User: The target is the Secretion system C-terminal sorting domain-containing protein from the Bacteroidota/Chlorobiota group.

Target sequence: MNANSFTHELMQNYPNPFNPTTNINFSLKEESYVTLKVYDVLGREVDILVNGNLPAGVHSVEFNGESFESGLYFYEINTGTFRDTKKFILIK

Starting minibinder: MRKELMKLAKELKKRGNKKIRKLAEELEEMLRAGAPKEEIEEKMFELADALEEAIPHNKPIAFRMFQ

Modelled complex:
């Protein structure tokens, strides 16, 4: 572990496309209150994967698409000082 | 599933900008023609890139695109 090299970063999920699960990794430069939300292409929030304080470092969360339709989705991280967005493709 | 992707394509044809509507039409044609999964996935990535371009860098994804 190298805490001095941590940065805020939202990483691309893997696998992508996926069926029915994928992992989303992100890193935090410092302890932060984090939201990680999933949206559909109509802009509707369809899930929230993280909503709380997390320490500096790398984090991994799983998205389970079992109950969702195949299609395109976006995920957005927000820490108050950092916001980023990536996309994933669910093909069941 | 092709049915779910067809539904997605129809929504994007109704709500998208010119580039998004064109890509959605192409996806719909490919689905009807039984295109291989790999080709469908490639078109989906193209569509995803077009949708991402439509969203301001520092705003929620849906805020601008489908208000």

Model: Every structure and binding outcome here is a computed prediction, not a measurement.

User: Binder Glu4 hydrogen-bonds to target Ser70, Ile61 rests on target Tyr39, Phe74 and Thr85, and Phe66 on target Val41 and Leu42. Does the E4R, I61F, F66K variant bind more tightly than the start?

Model: No, less tightly, by prediction, and it has no reliable placement. Charge reversal, crowding at 61 or lost hydrophobic contact could each contribute. The start remains the running best.

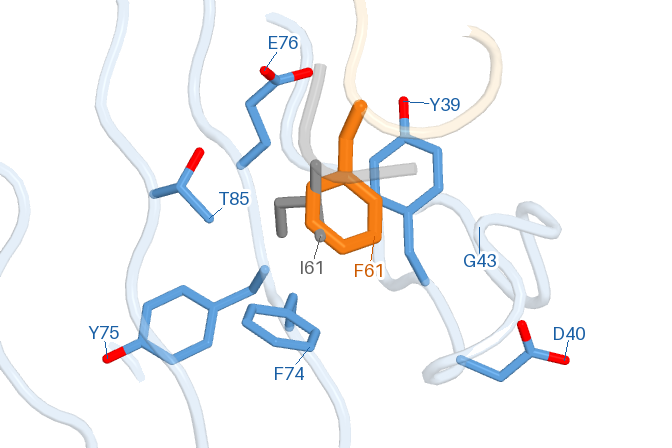
I61F near target Tyr39, Phe74 and Thr85, with the old side chain gray, the new orange and the target blue. The close-ups each come from a single predicted structure, whose polar contacts are dashed; some don't hold up in repeat predictions, and the text doesn't count them.

User: Binder Glu52 forms a salt bridge with target Lys87, and Ala62 grazes target Gly43. Is binding enhanced by E52M and A62M with F66Y?

Model: No, predicted binding is essentially unaltered. Met52 lies against target Phe74, Thr85 and Lys87, while Met62 still only grazes. Tyr66 loses steady contact, but binder Met65 reaches target Leu42. Gains may offset losses.

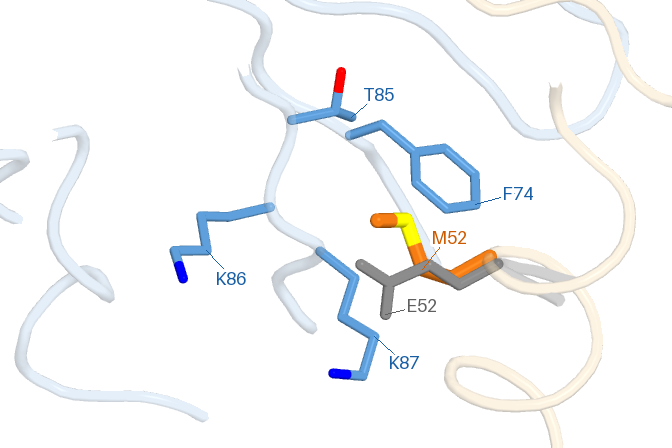
E52M beside target Phe74, Thr85 and Lys87.

User: Binder Glu41 leans on target Pro17. How would binding shift with E41M, E4R and I61Y?

Model: It is predicted to weaken, with no dependable bound structure. Arg4 and an aromatic at 61 recur from the first variant, so both are suspects, though neither is isolated.

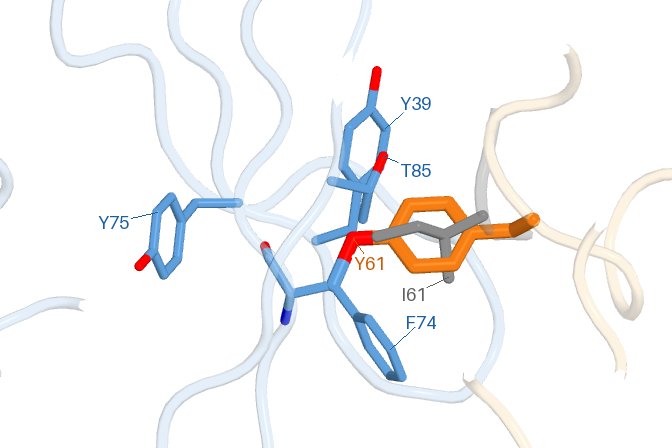
I61Y beside target Tyr39, Phe74 and Thr85.

User: Binder Phe63 has no steady target contact. Give me a call on F63Y: keep, cut, or indifferent?

Model: Indifferent; predicted binding is flat. Tyr63 also stays clear, so its hydroxyl presumably finds no target partner. Binder Leu5 loses contact with target Ile91 at no evident cost.

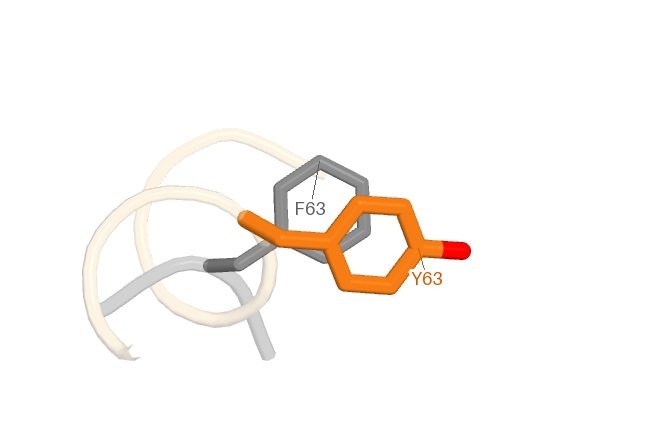
F63Y, with no target residue near enough to draw.

User: Does A62P, replacing the binder alanine that grazes target Gly43, impair binding?

Model: No; modelled binding is left intact. Pro62 grazes the same glycine. Binder Leu5 leaves target Ile91, and binder Asn58 loses its backbone hydrogen bond to target Arg83, suggesting neither contact is essential.

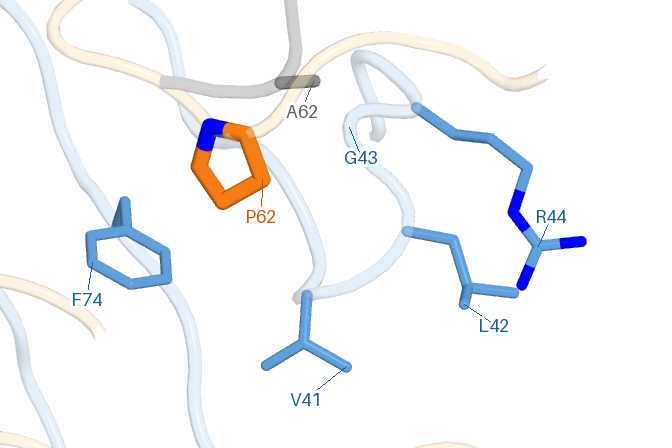
A62P near target Leu42 and Gly43.

User: Binder Leu5 touches target Ser70 and Ile91, while Asn58 and Pro60 meet target Arg83. Is the L5I, N58R, P60H variant a poorer binder?

Model: No, it is predicted to be equivalent. Ile5 retains only target Ser70, Arg58 brushes Arg83, and His60 settles against Tyr39. This binder loop seems adaptable.

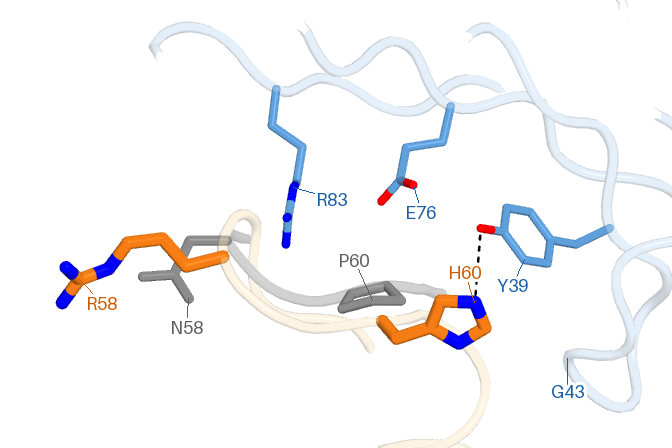
P60H and N58R near target Tyr39, Glu76 and Arg83.

User: Binder Met65 just reaches target Val41. Does the M65F variant bind more tightly than the running best?

Model: No, just as tightly in the predictions. The ring covers target Val41, Leu42, Gly43 and Phe74, while binder Leu5 loses target Ile91. More contact need not mean better predicted binding.

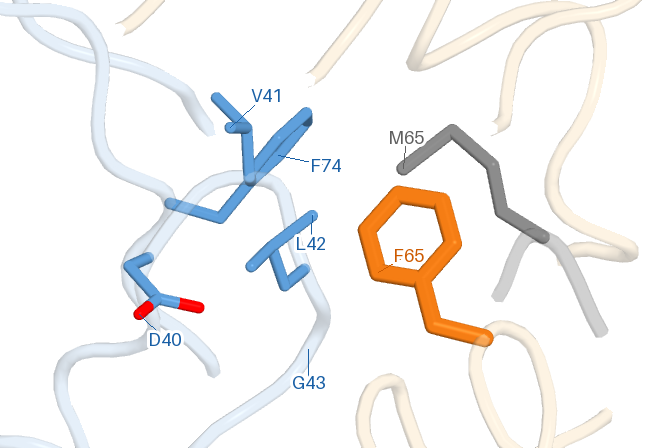
M65F against target Val41, Leu42, Gly43 and Phe74.

User: Binder Asp49 forms a salt bridge with target Lys87. Is binding enhanced by D49E?

Model: No, computed binding is essentially unaltered. The longer Glu49 hardly meets the lysine, perhaps tolerated because binder Glu52 offers another charge partner.

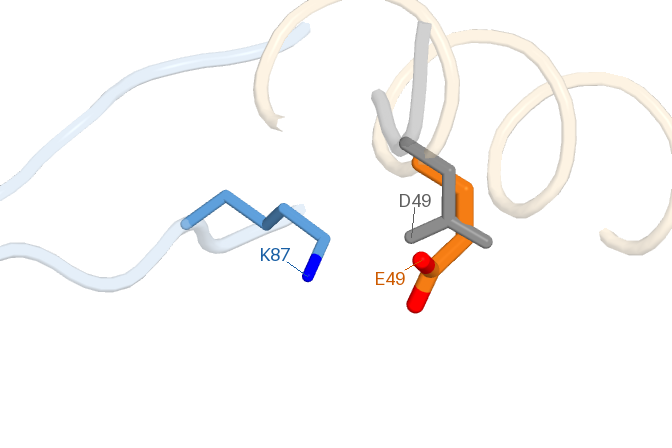
D49E beside target Lys87.

User: Binder Met44 sits on target Gly71 and Ile89, and Ala48 on target Leu72 and Lys87. How would binding shift with M44I, A48W and P60K?

Model: It is predicted to weaken sharply, with no trustworthy placement. Tryptophan may not fit alanine's space, and branched isoleucine may lack methionine's reach, but the mutations cannot be separated.

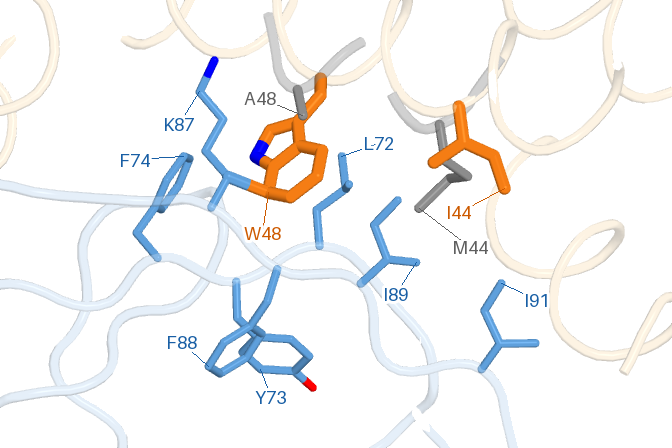
A48W and M44I near target Leu72, Lys87 and Ile89.

User: Binder Arg15 lies along target Leu42. Keep, cut, or indifferent on R15V with M44V and A62Y?

Model: Cut; predicted binding worsens greatly and the placement is uncertain. Both variants that shorten and branch Met44 fare badly, hinting that its long, flexible chain matters, though other mutations accompany each.

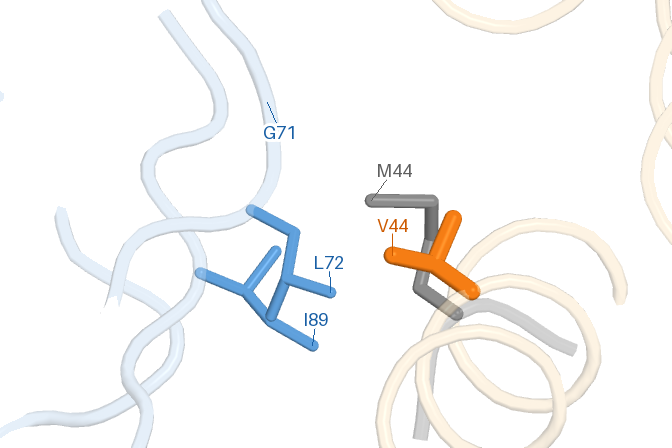
M44V near target Gly71, Leu72 and Ile89.

User: Binder Leu12 touches target Val41, Phe45 touches target Pro17 and Ile89, and Leu51 touches target Val41, Leu72 and Phe74. Does L12F with F45H and L51M impair binding?

Model: Yes, predicted binding is impaired, and no convincing complex emerges. Polar histidine may suit that hydrophobic patch poorly, or the other replacements may disturb the fit.

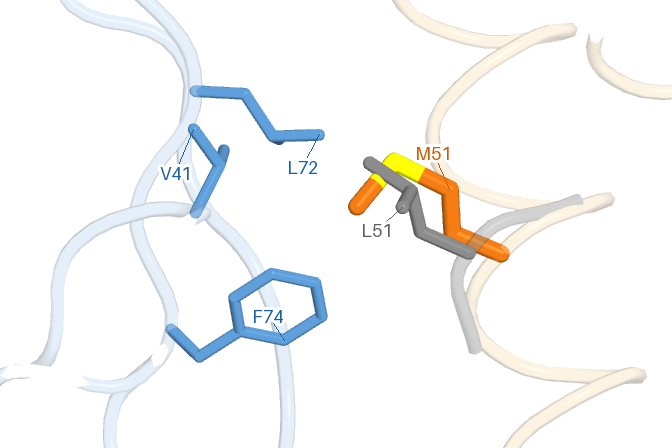
L51M near target Val41, Leu72 and Phe74.

User: Binder Leu8 contacts target Val41 and Gly71. Is a variant with L8N, L5M and I61D a poorer binder?

Model: Yes, a far poorer one by prediction, with no reliable pose. Asparagine and aspartate put polar groups where hydrophobic side chains met the target, which plausibly makes burial costly.

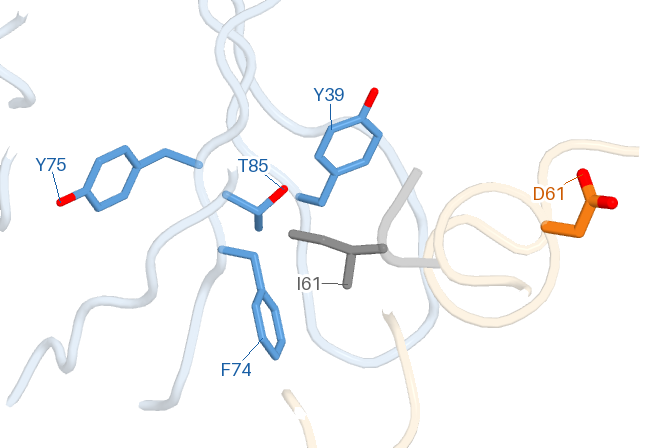
I61D near target Tyr39, Phe74 and Thr85, with the variant overlaid on the earlier design's pose.

User: Binder Leu51 spans target Val41, Leu72 and Phe74. Does the L51V variant bind more tightly than the running best?

Model: Yes, it is predicted to bind more tightly, and becomes the running best. Val51 keeps target Leu72 and Phe74 but gives up Val41. The contacts don't explain the gain; a smaller side chain may let the helix seat better.

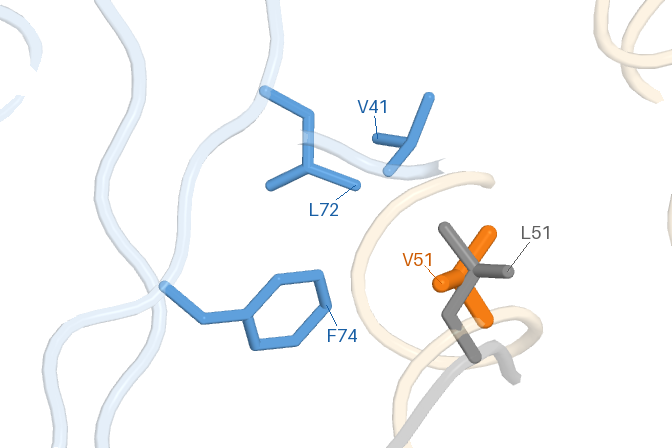
L51V beside target Val41, Leu72 and Phe74.

User: Binder Lys37 skims target Ile91, Leu8 rests on target Val41 and Gly71, and Phe63 stays clear. Is binding enhanced by L8F, K37R and F63Y?

Model: Yes, predicted binding is enhanced, and all three join Val51 in the running best. Phe8 additionally reaches target Leu72, and Arg37 lies against target Ile91, hydrogen-bonding to its backbone. Binder Lys7 and Ala48 gain packing against target Glu69 and Ile89, respectively.

Tyr63 still has no steady contact and was neutral alone, so the gain probably comes from Phe8, Arg37 or both.

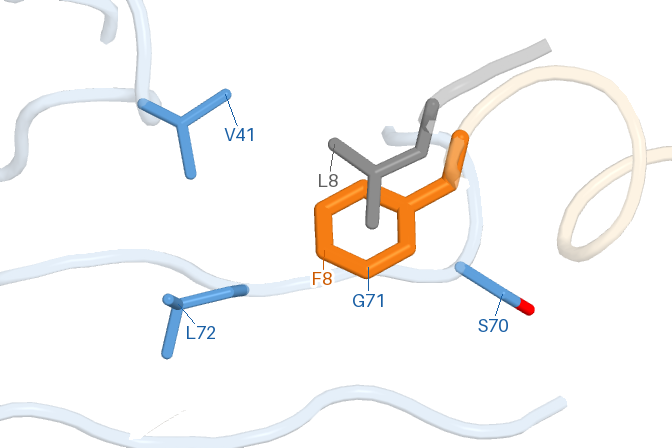
L8F against target Val41, Gly71 and Leu72.

User: Binder Glu4 meets target Glu69 and Ser70, Pro36 has no steady contact, and Ala62 now touches target Tyr39. How would binding shift with E4D, P36S and A62P?

Model: By prediction, it would probably not shift. Asp4 preserves the hydrogen bonds to target Ser70, so a shorter acid seems adequate. Ser36 stays clear, and Pro62 adds target Gly43.

Binder Arg2 gains a hydrogen bond to target Lys92's backbone, while binder Met1 leaves target Ile91 and binder Ile61 loses its backbone hydrogen bond to target Glu76. The running best stands.

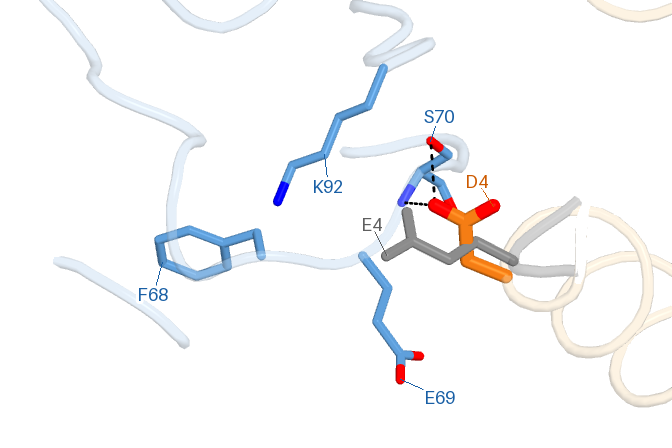
E4D beside target Glu69 and Ser70.

User: Binder Leu5 now touches only target Ser70, and Glu41 still leans on target Pro17. Keep, cut, or indifferent on E4D, L5I and E41D?

Model: Cut; predicted binding worsens greatly. Asp4 holds target Ser70 but leaves Glu69, while Ile5 and Asp41 barely reach the target. The same Met1 and Ile61 interactions disappear. E4D and L5I each appeared in neutral variants, which points toward shortening Glu41, or the combination.

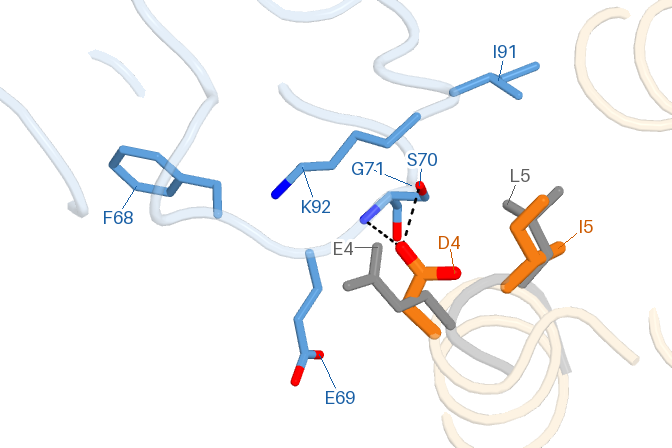
E4D and L5I near target Glu69, Ser70 and Ile91.

User: Binder Lys7 packs against and forms a salt bridge with target Glu69, and Phe45 covers target Asn16, Pro17 and Ile89. Does L5V with K7R and F45L impair binding?

Model: Yes, predicted binding is badly impaired. Val5 scarcely reaches target Ser70, Arg7 keeps only the salt bridge, and Leu45 loses target Asn16, although binder Glu41 gains target Ile91. Thinner packing at several positions may be responsible.

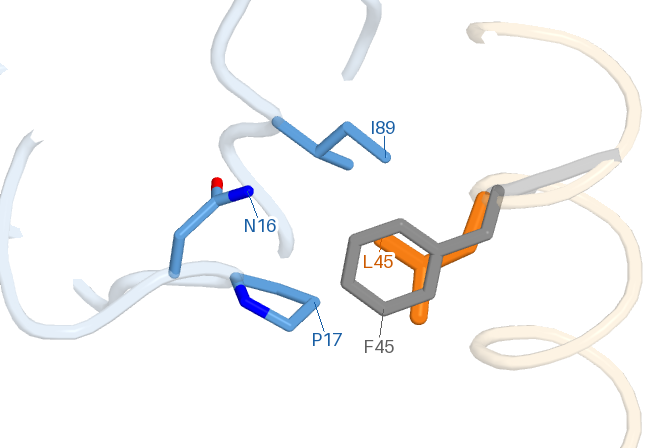
F45L near target Asn16, Pro17 and Ile89.

User: Binder Ile55 rests on target Phe74. Is the I55A variant a poorer binder than the running best?

Model: Yes, poorer by prediction. Ala55 makes no steady contact, binder Pro60 leaves target Arg83, and binder Ile61 loses its hydrogen bond to target Glu76. Isoleucine's bulk probably both covers the target's ring and steadies the binder loop.

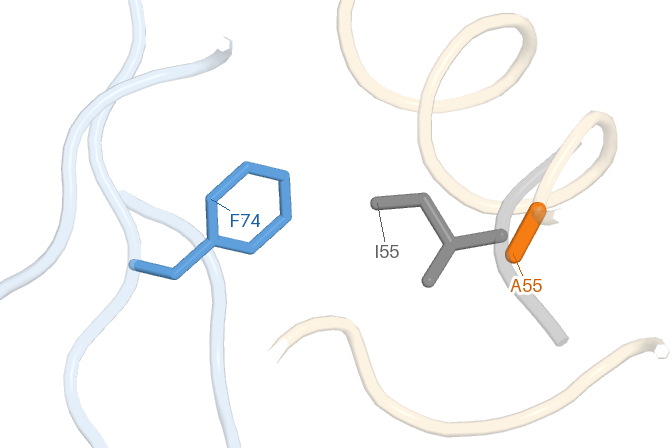
I55A beside target Phe74.

User: Which design is best overall?

Model: The one carrying L8F, K37R, L51V and F63Y. It is predicted to bind far better than the start, with a confidently modelled interface.

Final sequence: MRKELMKFAKELKKRGNKKIRKLAEELEEMLRAGAPREEIEEKMFELADAVEEAIPHNKPIAYRMFQ

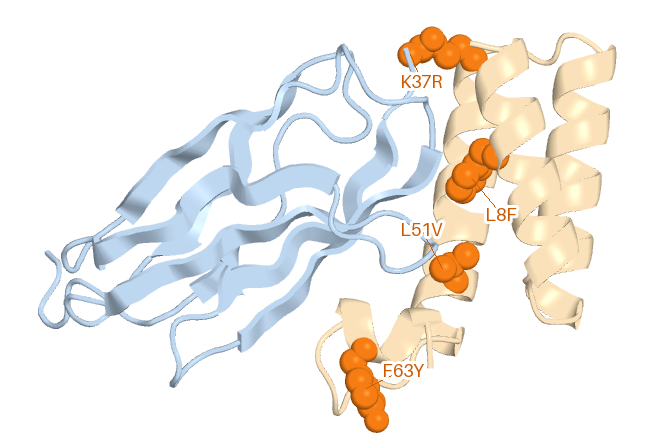
The final complex, target pale blue and binder pale orange, with side chains that differ from the start as orange spheres.

User: What does this target want from a binder?

Model: The predictions favor well-fitted hydrophobic cover over target Val41, Leu72, Phe74 and Ile89. Single mutations give the clearest evidence: valine over leucine at binder position 51, and isoleucine over alanine at 55. Combined mutations suggest phenylalanine at 8 and 45, flexible methionine at 44, small alanine at 48 and isoleucine at 61.

Around that core, they favor an acid at binder position 4 for target Ser70, lysine at 7 for Glu69, arginine at 37 for Ile91's backbone and glutamate at 41 against Pro17. Binder positions 49, 52, 58, 62, 63 and 65 tolerate some change.

They disfavor trimming Ile55 and, less certainly, arginine at 4, shortening 41 or 44, bulk at 48, aromatics at 61, and polar replacements at 8, 45 or 61.